How do you grip a surface that is part greasy patch, part bare backbone? This site on a MaoC-like domain-containing protein from Gammaproteobacteria combines hydrophobic helices, a strand edge offering hydrogen bonds, and loops bearing aromatic and charged side chains.

Target sequence: MKIKKMSDIKFGMELPLFIPDTSLSAAKEFAKIVGYSGGGRFENHSQARAQGLPGALLPGIMSMGYLTRVIHEWAPSGTIQHIDTIFRAPILADHKHIISAVVTDIDEENSVIVLDLSIKNLKAETRVFGTATISIPKF

The starting design, a 66-residue minibinder: GPKVDLSIPELESVTDEEMQALKENLRKAFKYGGVDVSNIELEVPVKFGKDTVTASVDFIPKSELQ

Computed backbone of the complex, before any changes:
């Protein structure tokens, strides 16, 4: 369900689950866009493992972009004011992850809501927590 | 080493140069996510915990900076 105005929103409302593209090819493409070079960290599983990693990783700011996509697709008329992102563990490339979000605060007077977001792997291990403050049209 | 620092290169030493690079790359990441930030200034305070890294991003309309 897409949100258009404040009255569409209830405390505890859950956003649709989102499965971001966390493929190695997507990570490699994004790393190229932002000019990252990390000895294979974002490009090659074997080279990442040679560096002591469990495999190639998704760039952390790429996951922040996916958090904003979840918000924008849910509330296209909304305006993001703030995002806090807590990186607890890396997102492994070529591993499926699920982004979930829930409305944790509604400020009716200021037409602002707060979301808690998380990125979890299939073992339900939280890799990234997010908290977003969003301005939503009153009408 | 710190597990989360390997995924955000600009946060590995957090110099003024790396902070400016981070802001520019965050603009690209948000655009990749489909969010138009052309009229937005970003402020990005970062906090390092023992086992975590916290990046706070303020989206400030450029009209409010004048």
């Amino acid at each position: 369900m897409k949100i258009k105005k404040m009255s569409d929103i209830k405390f505890g409302m859950e956003l649709p689950l989102f499965i971001p593209d966390t493929s190695l090819s997507a990570a490699k493409e994004f790393a190229k866009i932002v000019g990252y070079s990390g000895g294979g960290r974002f490009e090659n599983h074997s080279q990442a493992r040679a560096q002591g990693l469990p495999g190639a990783l998704l760039p952390g700011i790429m996951s922040m972009g996916y958090l904003t996509r979840v918000i924008h697709e849910w509330a296209p008329s909304g305006t993001i004011q703030h995002i806090d992102t807590i990186f607890r563990a890396p997102i492994l490339a070529d591993h499926k992850h699920i982004i979930s979000a829930v409305v944790t605060d509604i400020d009716e007077e200021n037409s602002v809501i707060v979301l808690d977001l998380s990125i979890k792997n299939l073992k339900a291990e939280t890799r990234v927590f997010g908290t977003a403050t969003i301005s939503i049209p009153k009408f | 080493g710190p597990k989360v620092d390997l995924s955000i290169p600009e946060l590995e030493s957090v110099t003024d140069e790396e902070m400016q690079a981070l802001k520019e790359n965050l603009r690209k990441a948000f655009k990749y996510g489909g969010v138009d930030v052309s009229n937005i200034e970003l402020e990005v305070p970062v906090k390092f915990g023992k086992d975590t890294v916290t990046a706070s991003v303020d989206f400030i309309p450029k009209s409010e900076l004048q």

None of these binders has been made or tested, so every structure and outcome is a prediction.

The binder's first helix lays Leu26, Ala29, Phe30 and Tyr32 against the target's helices, while its residues 53 to 59 pair with the target strand spanning Gln81 to Phe87. Each mutant builds on the running best, initially this design, and only improvements carry forward.

## Mutant 1: D5E

With D5E, predicted binding holds steady. The binder's loop aspartate only brushes target Arg41, whereas glutamate lies against target Pro59 and Gly60 and hydrogen-bonds through its backbone to Tyr36. The new contacts bring no clear advantage.

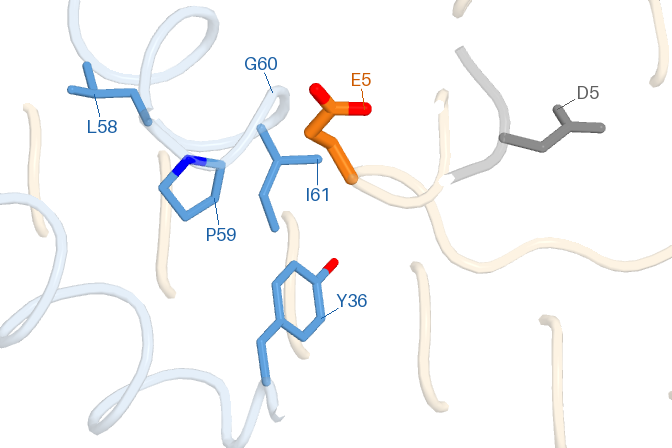
D5E near target Tyr36, Pro59 and Gly60, with the old side chain gray, the new orange and target residues blue. Only one of the repeated predictions is pictured each time, with dashes for its possible hydrogen bonds; some don't hold up in repeat predictions, and the text doesn't count them.

## Mutant 2: E10F, G34S

The predicted outcome for E10F with G34S, against the running best, is a large loss. Neither loop position had much contact, yet the binder no longer docks convincingly. Its Gly34, beside target His72, may need glycine's flexibility, but either replacement could be responsible.

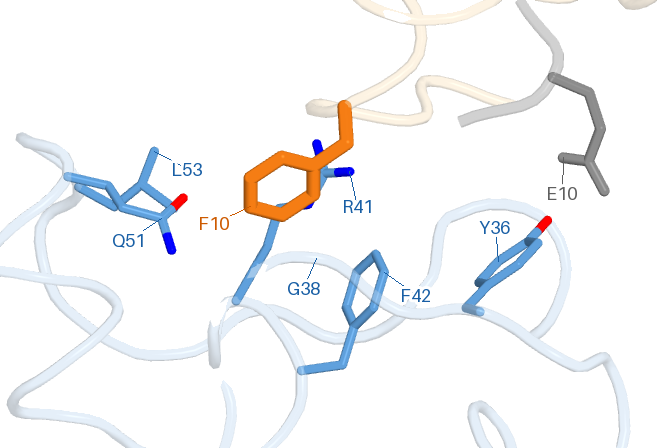
E10F overlaid on the earlier pose, near target Tyr36, Arg41 and Phe42.

## Mutant 3: N25I

The N25I variant's modelled interaction loses strength. On the binder's helix, asparagine touches target Val34, and isoleucine adds Tyr36 and Ile61. Extra hydrophobic contact usually helps, so the contacts leave this loss unexplained.

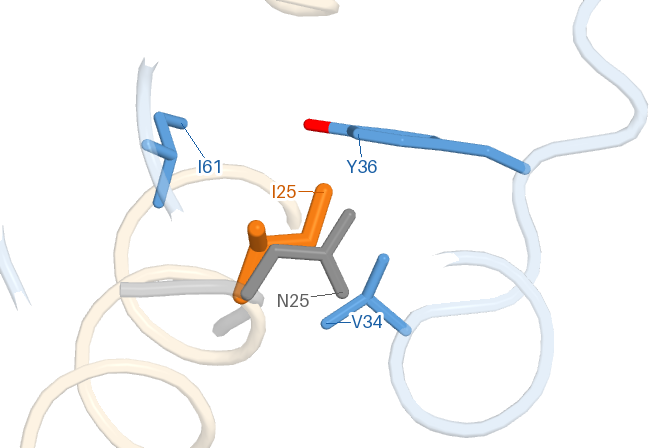
N25I beside target Val34, Tyr36 and Ile61.

## Mutant 4: Y32T, G33Q, S56Y

With Y32T, G33Q and S56Y, predicted binding weakens sharply. No reliable pose emerges. Threonine removes the ring that met target Phe30, Met62 and Tyr66, glutamine adds bulk near target Gly65, and tyrosine replaces a serine bonded to target Asp84. Any could contribute.

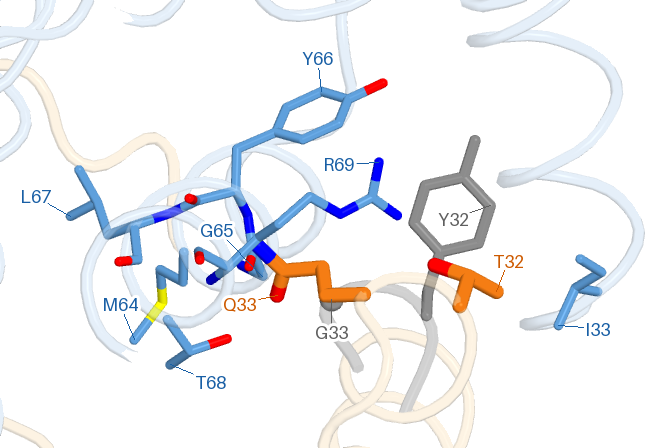
G33Q and Y32T overlaid on the earlier pose, near target Gly65, Tyr66 and Arg69.

## Mutant 5: E10W, G34Y, A55H

The computed outcome for E10W, G34Y and A55H is a large loss. In the binder, Trp10 finds no lasting partner, Tyr34 reaches target Arg69, and His55 keeps the backbone bond to target Thr85. Binder Leu26 loses target Met64, suggesting that added bulk disturbs the helix's seating.

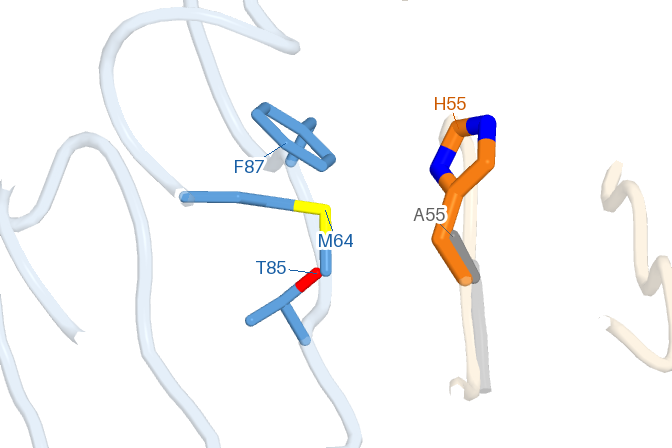
A55H beside target Met64, Thr85 and Phe87.

## Mutant 6: L6H, A29Q, D51A

The variant carrying L6H, A29Q and D51A loses much of its predicted strength. Its placement becomes uncertain. The two loop residues had little contact, but binder Ala29 nestled against target Phe30 and Ile61, where a long, polar glutamine plausibly cannot fit.

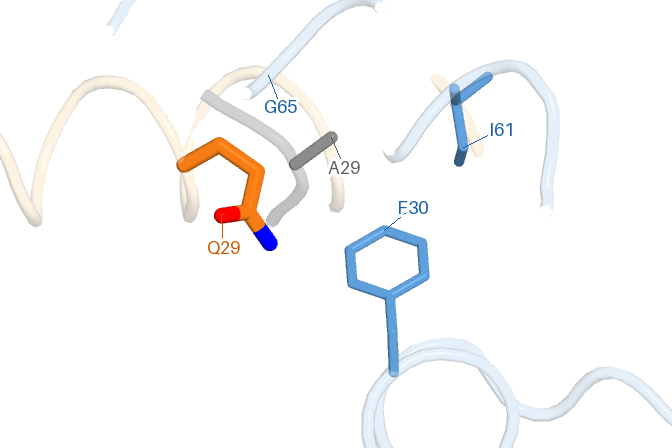
A29Q overlaid on the earlier pose, near target Phe30, Ile61 and Gly65.

## Mutant 7: V53I

With V53I, modelled binding holds steady. Both branched residues suit a strand and keep the backbone bond to target Phe87. A new contact between binder Pro2 and target Pro90 makes no evident difference.

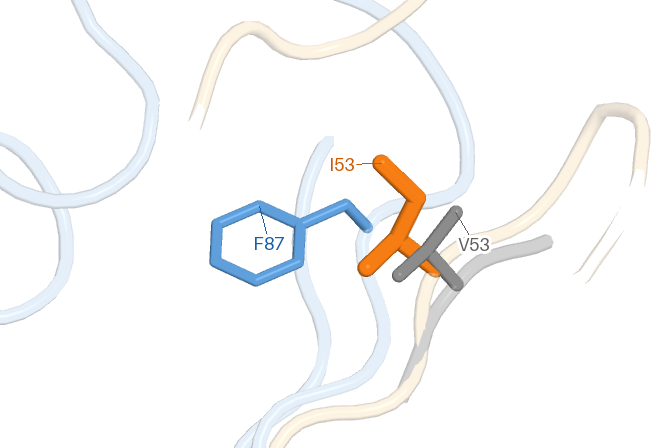
V53I beside target Phe87.

## Mutant 8: D5S, L26I, G33Q

The predicted outcome for D5S, L26I and G33Q is a loss. Binder Ser5 gains a backbone bond to target Gly60, and Gln33 hydrogen-bonds to target Arg69. However, binder Ile26 scarcely reaches target Ile61 and Met64, and binder Tyr32 loses target Met62 and Tyr66. The new bonds may not repay the lost packing.

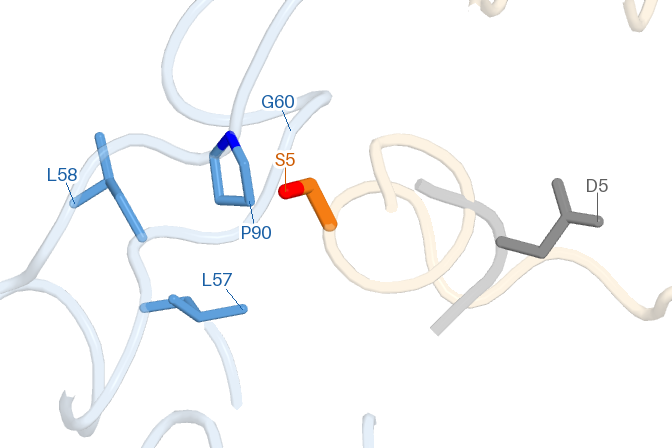
D5S near target Leu57, Leu58, Gly60 and Pro90.

## Mutant 9: S7N

The S7N variant keeps about the predicted strength of the running best. This binder loop residue gives up a backbone bond to target Gly60 and rests against target Tyr36, apparently an even trade.

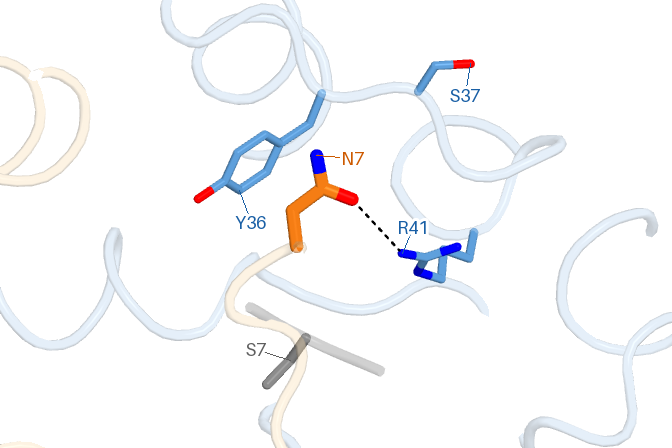
S7N near target Tyr36, Ser37 and Arg41.

## Mutant 10: S7F, A29S, F30H

With S7F, A29S and F30H, expected binding falls steeply. The binder has no dependable pose. Its helix becomes more polar where it faced target Phe30, Ile61 and Met64, a likely cost, though the bulky new loop phenylalanine could also interfere.

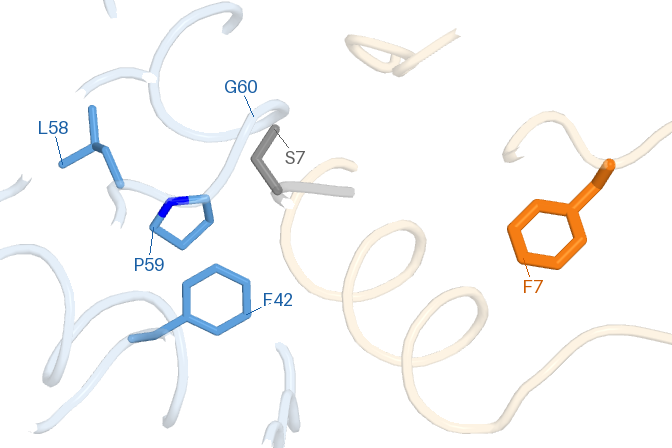
S7F overlaid on the earlier pose, near target Phe42, Pro59 and Gly60.

## Mutant 11: L22F, D58H

The computed outcome for L22F with D58H is a wash. The binder's helix gains packing from Phe22 onto target Ile61, while its strand swaps a hydrogen bond to target His82 for simple packing. These effects may cancel, or both may be small.

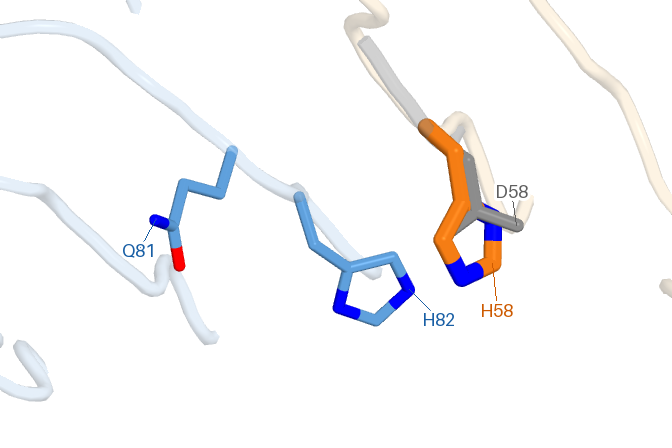
D58H beside target Gln81 and His82.

## Mutant 12: P9I, V57K

The modelled interaction with P9I and V57K is far weaker. No convincing complex forms. Binder Pro9 had rested on target Tyr36, and binder Val57 paired with target Ile83. Lysine may bury a charge there, while losing proline may loosen the loop.

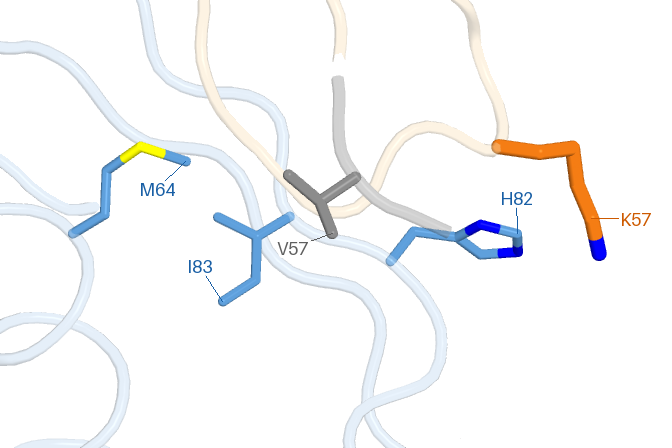
V57K overlaid on the earlier pose, near target Met64, His82 and Ile83.

## Mutant 13: T52D

With T52D, predicted binding improves. Just before the binder's pairing strand, threonine lay against target Ile86 and Arg88. Aspartate keeps the Ile86 contact and forms a salt bridge with the positive Arg88, the likely source of the gain. This becomes the running best.

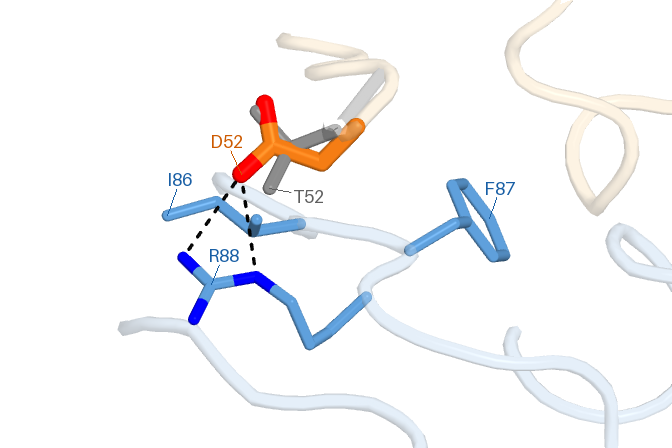
T52D beside target Ile86, Phe87 and Arg88.

## Mutant 14: K3E, R27A, D51T

The predicted outcome for K3E, R27A and D51T is a gain. Binder Lys3 touched target Gly35 and Tyr36. Glutamate keeps Tyr36, hydrogen-bonds to the backbone of target Ser37 and Gly38, and forms a salt bridge with Arg41. The other replacements make little or no contact, so the charge reversal is the likeliest cause, though it is not isolated. All three carry forward.

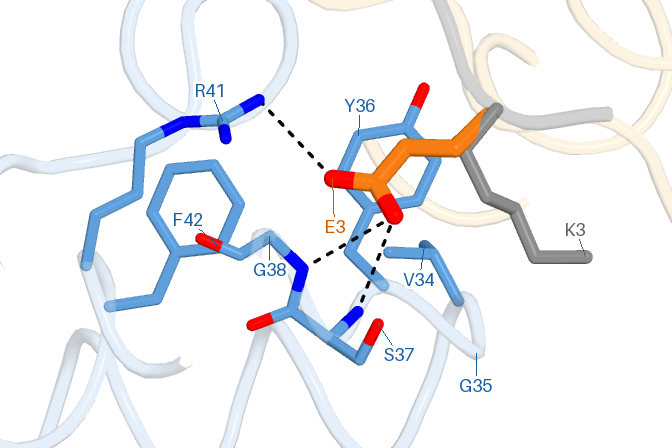
K3E beside target Tyr36, Ser37, Gly38 and Arg41.

## Mutant 15: N25A, K50E

The variant with N25A and K50E loses much predicted strength against the running best. Binder Ala25 keeps target Val34 and adds Tyr36, while binder position 50 has no steady contact before or after. Despite new contacts elsewhere, binder Glu3 loses its hold on target Tyr36, Ser37 and Gly38, which may explain the drop.

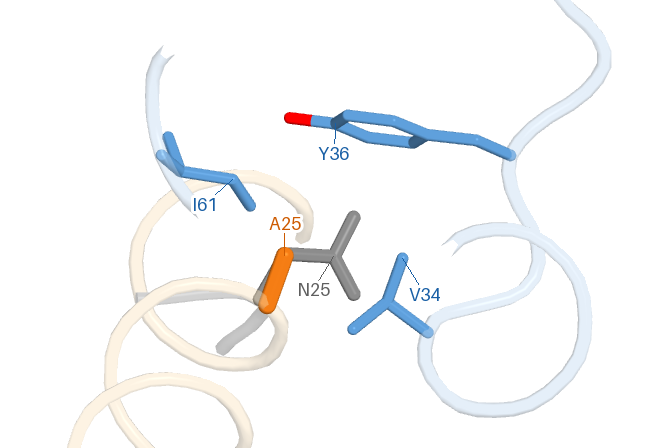
N25A beside target Val34, Tyr36 and Ile61.

## Mutant 16: G1R, N25A, K50E

With G1R, N25A and K50E, computed binding again weakens greatly. Binder Ala25 shifts from target Val34 to Tyr36, and binder Tyr32 loses target Ile33. Neither of the binder's new charged residues engages the target, so the contacts hardly explain so large a loss.

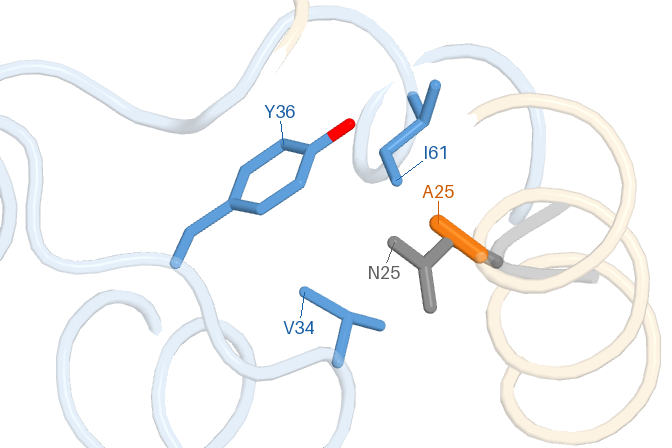
N25A near target Val34, Tyr36 and Ile61.

## Mutant 17: I8V, D52Y, A55T

The modelled outcome for I8V, D52Y and A55T is a loss. Binder Tyr52 spreads over target Ile86, Phe87 and Arg88 but gives up the salt bridge, a plausible cost. The shorter binder Val8 loses its faint contacts, while Thr55 retains backbone pairing with target Thr85.

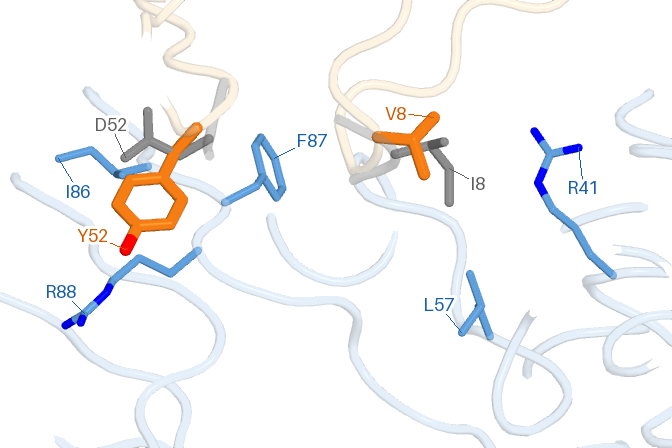
D52Y and I8V with target Arg41, Leu57, Ile86 and Arg88.

## Mutant 18: G33D, V53I, A55G

The variant with G33D, V53I and A55G is predicted to bind far more weakly. It cannot be placed reliably. V53I alone was neutral earlier, which points toward the others: aspartate may crowd the target helix near Gly65, and glycine may slacken the binder's strand.

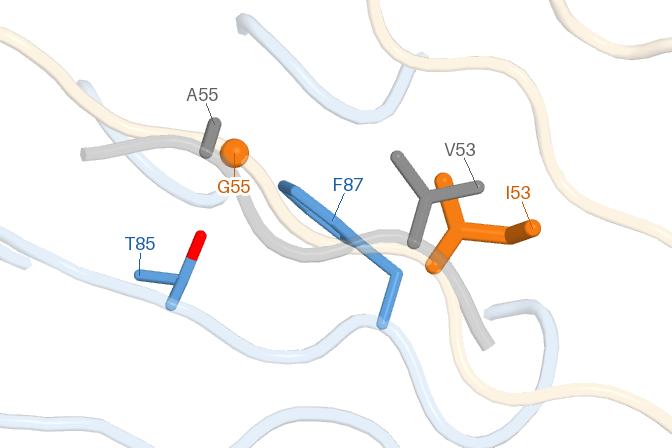
V53I and A55G overlaid near target Thr85 and Phe87.

## Mutant 19: I8L, N25A

With I8L and N25A, predicted binding improves. Binder Leu8 settles against target Arg41, which isoleucine only grazed, and binder Ala25 moves from target Val34 to Tyr36. Binder Glu3 and Tyr32 gain hydrogen bonds to target Ser37 and Tyr66, respectively. Both replacements are kept, with the credit unresolved. The earlier N25A losses may therefore reflect K50E, or alanine may need Leu8 alongside it.

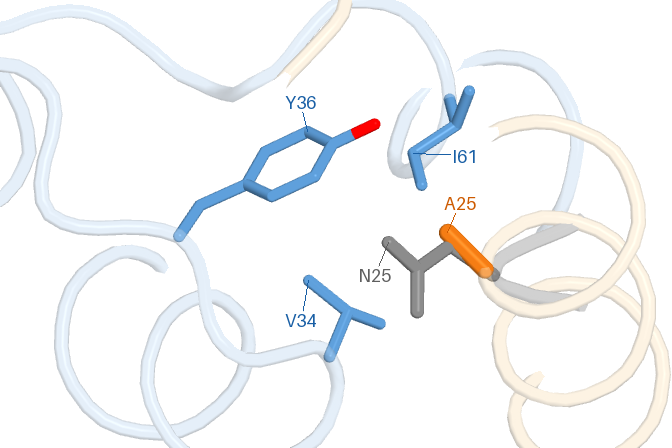
N25A with target Val34, Tyr36 and Ile61.

## What this target wants

Mutant 19 is the overall best, predicted to bind far better than the start, with a confidently modelled interface. It carries K3E, I8L, N25A, R27A, D51T and T52D.

Final sequence: GPEVDLSLPELESVTDEEMQALKEALAKAFKYGGVDVSNIELEVPVKFGKTDVTASVDFIPKSELQ

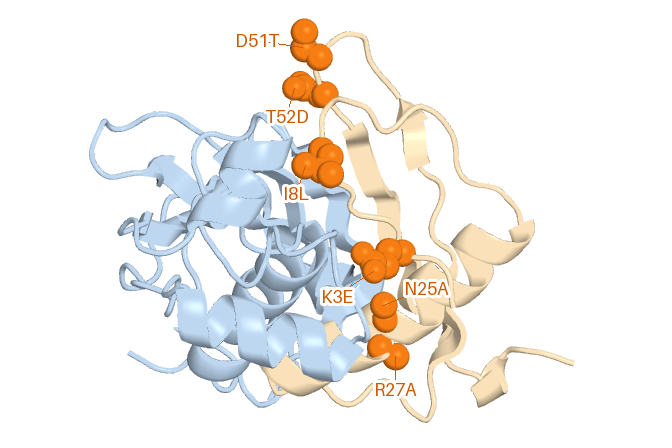
The final complex, with the target pale blue, the binder pale orange and side chains changed from the start as orange spheres.

The predictions favor a hydrophobic face on the binder's helix: Leu26 and Phe30 against target Met64, a small Ala29 against target Phe30 and Ile61, and aromatic Tyr32 against target Met62 and Tyr66. They also favor intact backbone pairing through nonpolar binder residues 53, 55, 57 and 59, with either valine or isoleucine at 53.

At the rim, they favor acidic binder residues: Glu3 by the target's Ser37 loop and Asp52 by target Arg88. Both form salt bridges when introduced, although the final model shows hydrogen bonds or packing there, with binder Asp5 bridging to target Arg41. Binder Leu8 and Ala25 are favored as a pair.

Avoid isoleucine at binder position 25. The other warnings come from combined replacements and are less certain: polar residues on the helix's hydrophobic face, larger residues at binder Gly33 and Gly34, changes to Ala55, a charge at 57, and K50E.